A binder for this site on RuvC, a Holliday junction resolvase from Planctomycetota, faced a mixed chemical problem. It had to meet a strand with backbone groups available for hydrogen bonding, a helix rich in acidic side chains, and a loop that mingled charged and hydrophobic residues.

Target sequence: MCGVDPGLRQTGYGVIIVDDEEDTVRVLDAGVVRCSRGEALSLRLAELAGGFSEVLDDHRVELVAVEEIYSHYSRPRTAILMAHARGVILLEAAQRDIRVIHLPATSVKRHVTGNGRANKEQMQRAVADLLKLNRIPEPPDVADALAIALCAACVVRQPARLALTDNDQLLSH

Starting binder, a 65-residue miniprotein: MTLYELARLFFEAILKRYPGGRIRLERAIELNDKIAQFAFTLYRANGREVERSFVVTEEDEERLQ

Structure prediction before any mutation:
Amino acid sequence: MCGVDPGLRQTGYGVIIVDDEEDTVRVLDAGVVRCSRGEALSLRLAELAGGFSEVLDDHRVELVAVEEIYSHYSRPRTAILMAHARGVILLEAAQRDIRVIHLPATSVKRHVTGNGRANKEQMQRAVADLLKLNRIPEPPDVADALAIALCAACVVRQPARLALTDNDQLLSH
Amino acid sequence: MTLYELARLFFEAILKRYPGGRIRLERAIELNDKIAQFAFTLYRANGREVERSFVVTEEDEERLQ
């Protein structure tokens, strides 16, 4: 599954695989796609689409996770430009029949750190700990994307497992 | 294969995708003994520059060949 941190200047991505048998998570890929500075918006989005599509195809990605857009921005123009990048991510996933999920930022923080109001350093440390890394990935956008992927792995697994456990216990009368 | 050898295979694959392109390695960071992160600039034949980064793991051998 692939977590994505969309951005006009650079987009972070993190690809993980979940081993249900060993209850472990491994990194398959992680990095950034940066757009050329000074280019028109349409060309920057095309560069993002090209770079991100290669990630999806190279790893046979089955799920893309993104953070929910927060609707209360103090700078509407910046939010609109970020939404363009996010739209490209959604389009590339949809064209490949890849499932997309949207995660609240507080859920990502809570899953990764146990604290829904964790700061950036706490998030980076928790990501490194969960993935057994000796160094924090660079730039911070990479750790943010991996955190989104880790939250997605939890959300997708926990609802199904919890539902089966609850039903089985109820039926054991 | 070593992580460095796997990264070389990634760069070769990128150059095949972008005929006439050139790559400059910007950074290499060992994240642990099994994972390394590489940052690079791709100079495309159309004159554009794209900065990207990726990781390789010991398990990438089949994917990158």

All structures were computer models, and every effect on binding was predicted from them, not measured.

At the start, the binder's third strand paired with target A30, V32 and R34. Its first helix reached target E54 and D58, and its first strand met the target loop from K132 to E138. Each trial made substitutions in the best binder so far, called the baseline.

Under R27→F + E30→L + E59→L, predicted affinity moved sharply downward. In the first strand, R27 and E30 had only grazed the target, while E59 in the second helix had formed a salt bridge with target R26, which leucine could not do. The variant could not be placed reliably, leaving the cause unresolved.

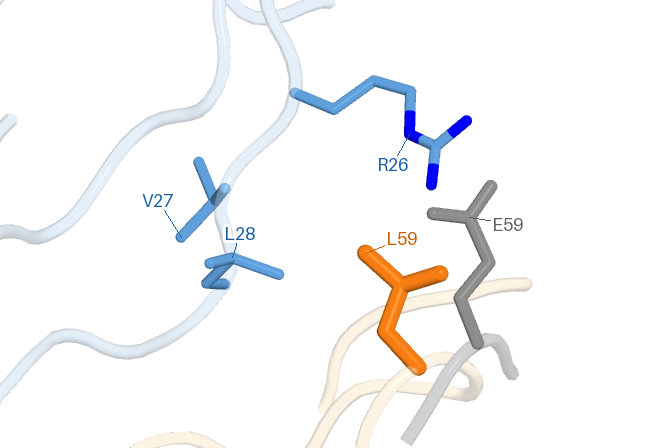
E59→L beside target R26, V27 and L28, with the old side chain gray, the new one orange and target residues blue. Each close-up shows one of several predicted models, with close polar atoms joined by dashes; the text counts only contacts that most of the models share.

The E30→V variant probably bound about as well as the baseline, according to the prediction. Glutamate and valine alike just brushed target R135, suggesting that the negative charge contributed little. The baseline was kept.

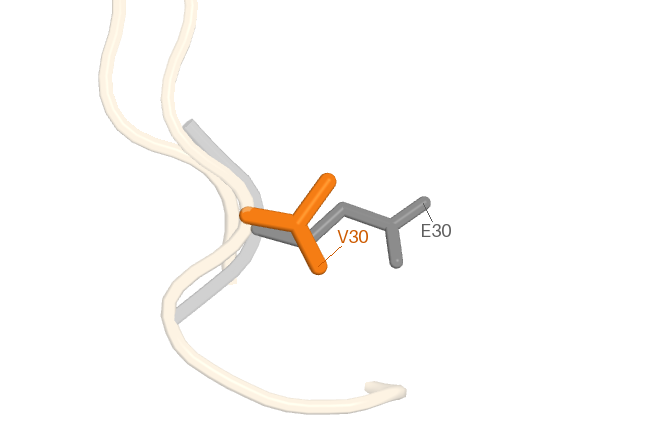
E30→V, with no target residue near enough to draw.

Predicted binding strength for R17→K + R48→Y + D60→R seemed far lower than for the baseline. In the first helix, R17 had bridged target E54 and D58, whereas lysine held only E54. Y48 in the third strand gave up a salt bridge to target E47 and lay against E39 and L43. R60 in the second helix gained a bridge to target D29, which apparently did not compensate.

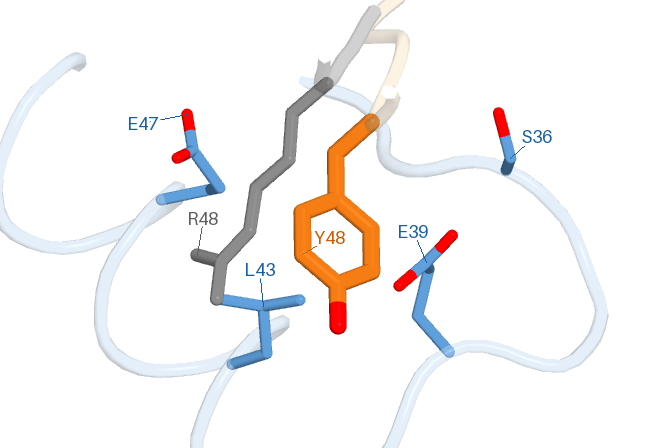
R48→Y with target S36, E39, L43 and E47.

The binder bearing A13→R was predicted to engage the target more tightly, and it became the baseline. Neither residue at this first-helix position made a persistent target contact, and binder R48 stopped resting on target L43, so the contacts did not explain the gain. Longer-range attraction to the acidic target helix was one possibility.

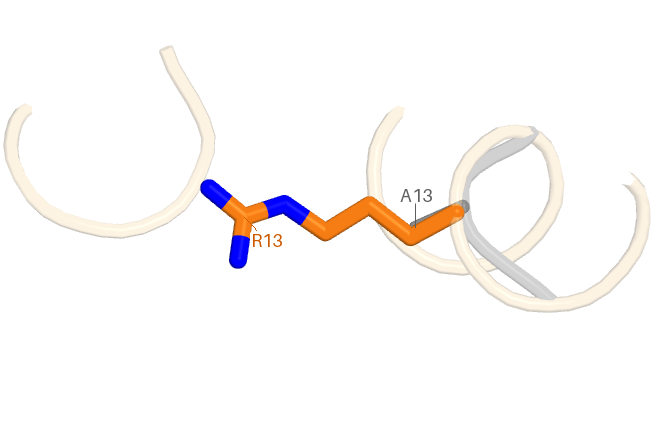
A13→R, with no target residue within drawing range.

E30→S + R52→K yielded a binder expected to grip the target far less firmly than the baseline. Serine still skimmed target R135, and K52 in the third strand kept the salt bridge to target E54, but binder Y18 no longer packed against E54. Since position 30 had tolerated valine, suspicion fell on the loss of arginine's broad guanidinium group, though that was not tested alone.

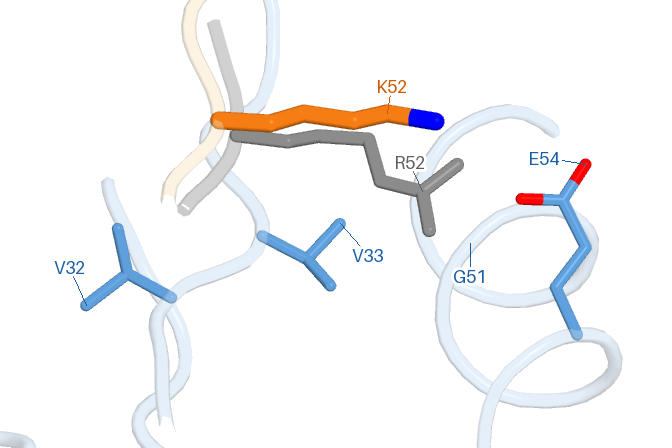
R52→K with target V32, V33, G51 and E54.

Computationally, the binder carrying F54→A bound very unfavorably compared with the baseline. Both side chains at this third-strand position made only glancing contact with target Y13 and D29 to G31. Elsewhere, despite some new contacts, binder L31 lost its backbone bond to target R135 and binder R63 left target H59. The ring may have braced the binder's own fold.

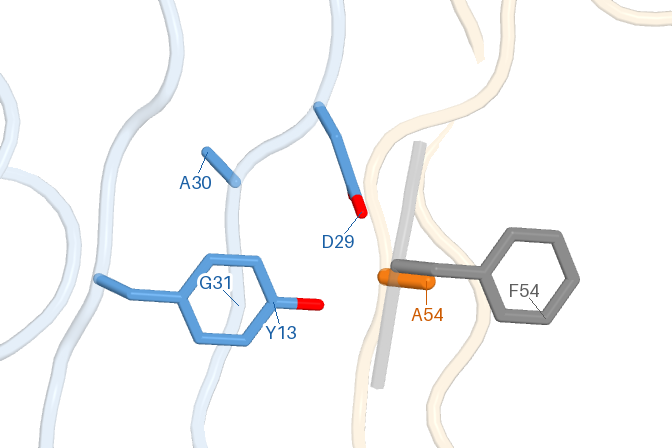
F54→A with target Y13, D29, A30 and G31.

Under R17→Y, computed affinity fell steeply. The arginine's salt bridges to target E54 and D58 gave way to a faint touch on E54, although binder R48 gained a bridge to target E39. In this baseline, removing a positive charge opposite the acidic helix appeared costly.

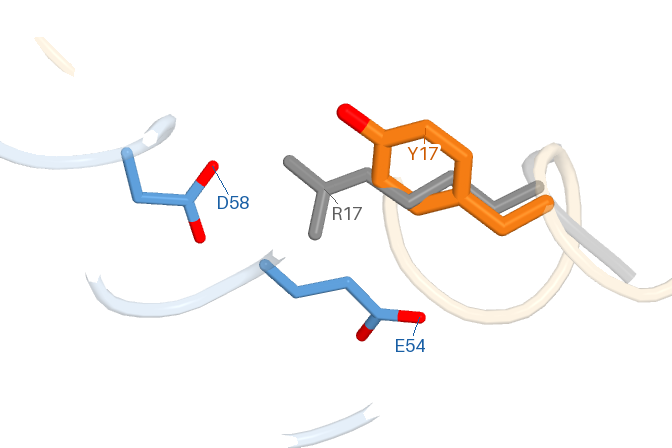
R17→Y facing target E54 and D58.

The L31→E variant was predicted to bind much worse, and no dependable complex emerged. From the first strand, L31 had nestled against target L133, R135 and P137 while its backbone bonded to N134 and R135. A carboxylate probably suited this largely nonpolar niche poorly, even with an arginine nearby.

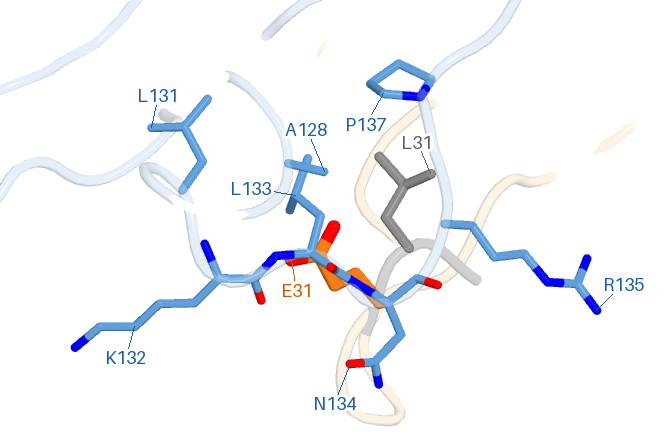
L31→E laid onto the earlier pose, with target residues including L133, N134, R135 and P137.

Modelled binding strength for I35→L + Q37→R + E51→N seemed far below the baseline's. In the second strand, I35 had grazed target V27 and L133, and Q37 had hydrogen-bonded to the backbone of target E138. E51 in the third strand had held target R34 through both backbone and charge. Asparagine could not supply that charge, but the variant's placement was too uncertain to assign blame.

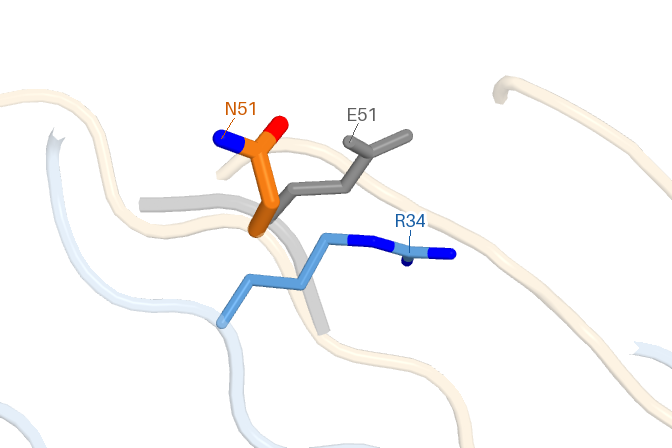
E51→N beside target R34.

The binder bearing R17→K + I29→T + N32→K was expected to engage the target far less tightly. K17 bridged only target D58, again making one bridge where arginine had made two. In the first strand, T29 lay against target R135, whereas isoleucine had met E138. K32 traded a hydrogen bond to the backbone of target K132 for packing on L133, which binder L31 lost. Any of these could have contributed.

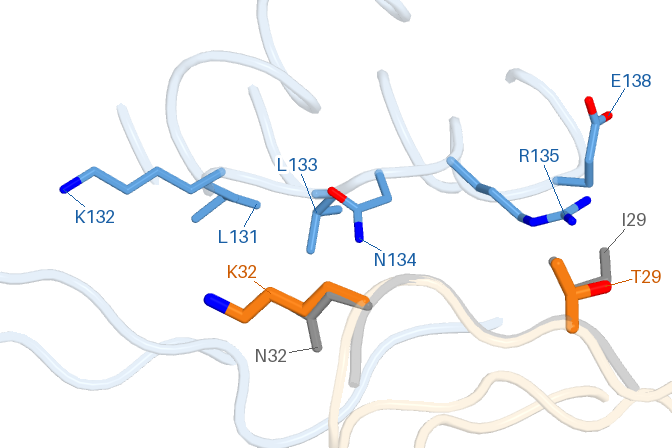
N32→K and I29→T along the target loop from L131 to R135, with E138.

Y18→N + V55→F + R63→L yielded a binder with a weaker predicted grip than the baseline. F55 kept the third strand's backbone bonds and reached further, to target V27, P137, V142 and L146. However, N18, in the loop after the first helix, lost tyrosine's hydrogen bond and packing with target E54, and L63 in the second helix let go of target H59. The extra hydrophobic contact came with a net loss, though phenylalanine's own effect remained unknown.

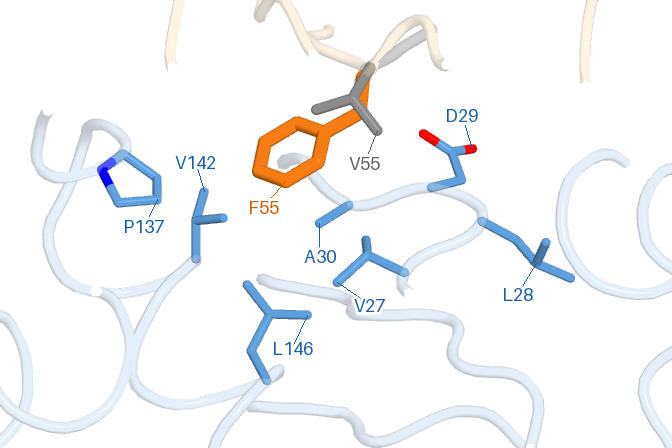
V55→F with target V27 to A30, P137, V142 and L146.

Computationally, the binder carrying R17→Y + R27→G bound unfavorably compared with the baseline. Neither new residue held a lasting target contact. The bridges from position 17 vanished and binder Y18 stopped packing on target E54, while binder R63 found target D58. Nothing appeared to have fully replaced R17.

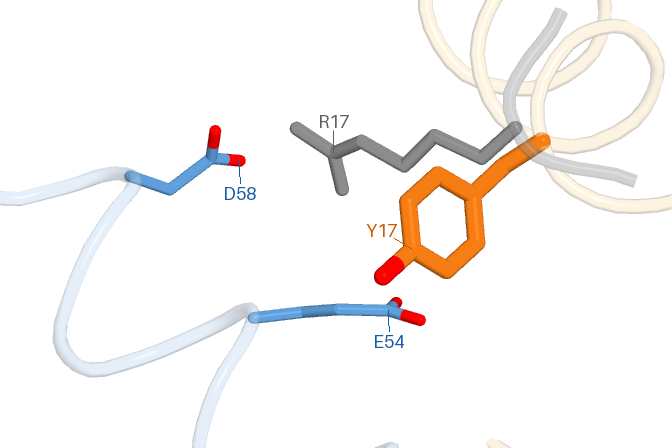
R17→Y near target E54 and D58.

Under F10→K + R17→Y, predicted affinity moved upward, and both substitutions entered the baseline. In the first helix, F10 had scarcely reached target D58, whereas K10 formed a salt bridge with target D29. Y17 now packed against target E54, and binder R63 bonded to the backbone of target D58. Because R17→Y alone had fared badly on the same baseline, K10 made the difference, perhaps by restoring the helix's positive charge at another anchor point.

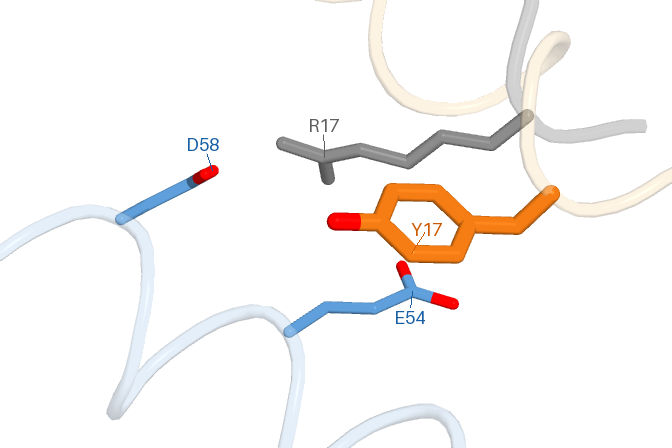
R17→Y with target E54 and D58.

The E30→R variant probably bound about equally in the model, and it was not adopted. Arginine merely skimmed target R135, as glutamate had. Tolerance of a full charge reversal suggested that this side chain lay outside the working interface.

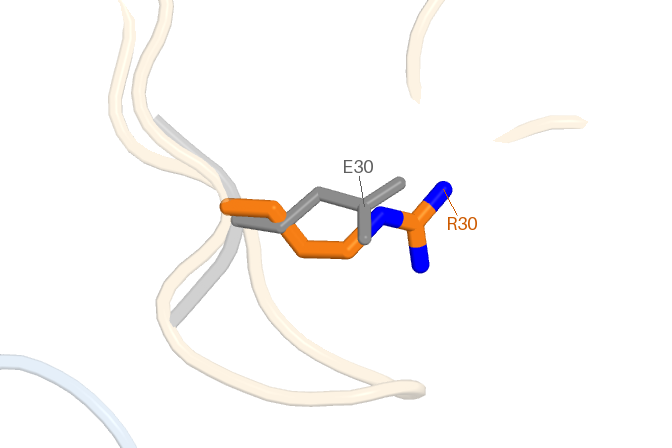
E30→R, with no target residue close enough to show.

Computed binding strength for Y18→K + N32→K seemed much lower than for the baseline. K18 did not hold target E54 despite their opposite charges, and K32 again swapped the bond to target K132 for contact with L133. Binder Y17 also left target E54, and a bridge that had formed between binder R27 and target E138 disappeared. Positive charge was apparently no replacement for well-placed hydrogen bonds.

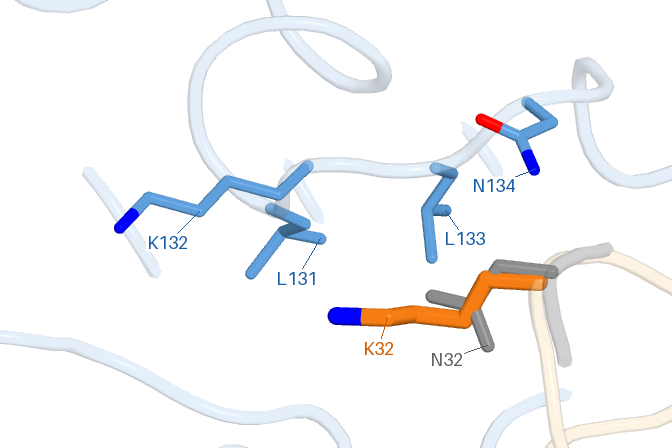
N32→K with target L131, K132, L133 and N134.

The binder bearing R13→Y + R27→L + E51→K was predicted to engage the target less tightly. In this baseline, R13 bridged target D58, R27 bridged target E138, and E51 bridged target R34. All three charge pairs were lost, along with binder Y17's packing on target E54, although K51 kept its backbone pairing and packing with R34. The individual costs could not be separated.

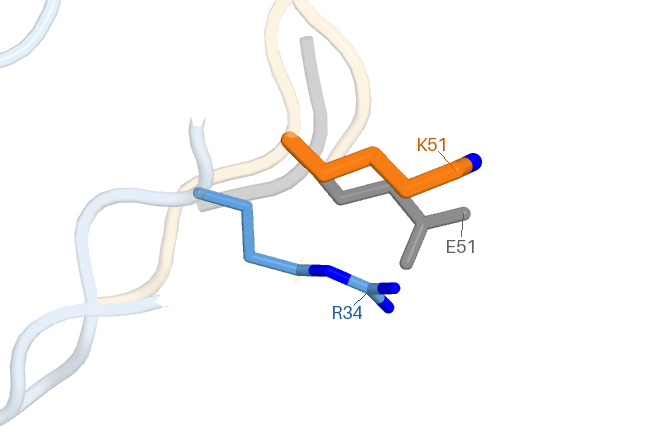
E51→K beside target R34.

I35→Y + E51→Q + F54→Y yielded a binder that was expected to grip less firmly than the baseline. Y35 packed against target V27 and L133 and bonded to V27's backbone, but binder L31 lost L133, possibly through crowding. Q51 reduced the salt bridge with target R34 to a neutral hydrogen bond. Y54 touched the target as lightly as phenylalanine had.

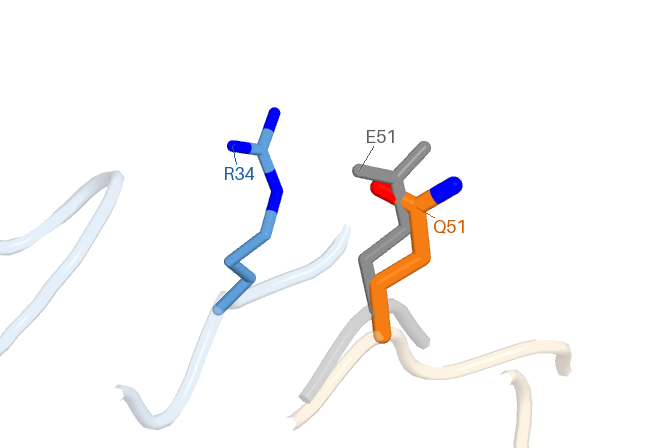
E51→Q next to target R34.

Computationally, the binder carrying N32→Y bound less favorably than the baseline. The ring lay against target L133 and N134, and binder I35 also gained contact with L133, but the hydrogen bond to the backbone of target K132 was gone. As the lysine variants had suggested, a short polar amide seemed to suit this spot better than a larger side chain.

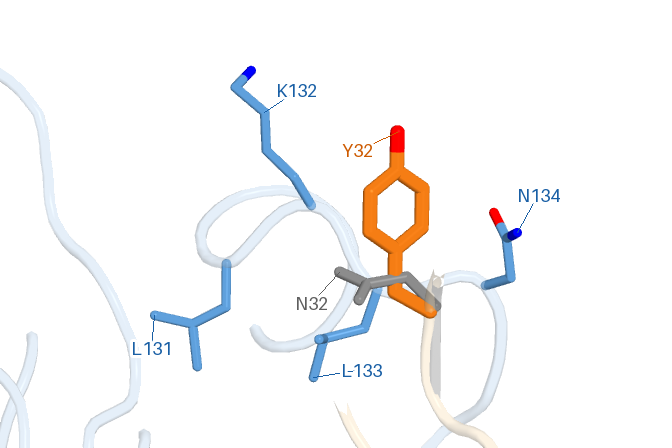
N32→Y with target L131 to N134.

Under I29→R + V50→I + E59→D, predicted affinity rose, and all three were carried forward. R29 packed on target R135 and E138 as isoleucine had, while adding a salt bridge to E138 and a hydrogen bond to the backbone of target I136. These plausibly outweighed repulsion from R135. In the third strand, I50 packed against target E47, which valine had only brushed, and D59 preserved the contacts with target R26 and L28. No variant isolated any one contribution.

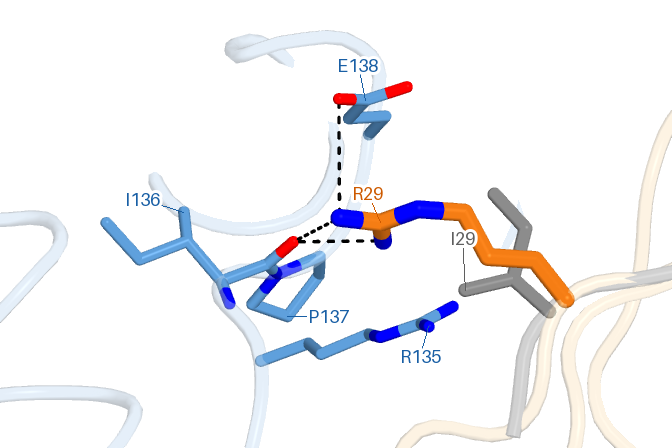
I29→R with target R135, I136, P137 and E138.

The best design combined F10→K + A13→R + R17→Y + I29→R + V50→I + E59→D, and it was predicted to bind far better than the start, with a confidently modelled interface.

Final binder: MTLYELARLKFERILKYYPGGRIRLERARELNDKIAQFAFTLYRANGREIERSFVVTEDDEERLQ

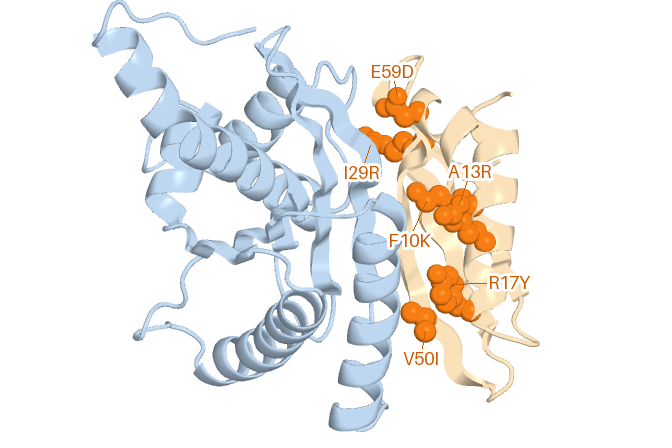
The final complex, with the target pale blue, the binder pale orange and side chains that differ from the start as orange spheres.

The predictions favored a binder whose E51, S53 and V55 paired with the target strand, with acidic side chains at positions 51 and 59 meeting target R34 and R26. Toward target D29, D58 and E54, they favored the positive charges of binder K10, R13 and R52, together with Y18's ring and hydroxyl against E54. Position 17 did well with arginine, or with tyrosine once K10 was present. At the target loop, the preferred design used hydrophobic L31, N32's small amide, and arginines at 27 and 29 facing target E138, while position 30 was permissive.

The predictions argued against a carboxylate at binder position 31, bulk at 32, and trimming F54 to alanine despite its slight contact. Variants that replaced Y18 or E51, or exchanged R17 or R52 for lysine, also fared worse, though always alongside other substitutions. Overall, the models favored keeping specific hydrogen bonds and charge pairs over trading them for more packing.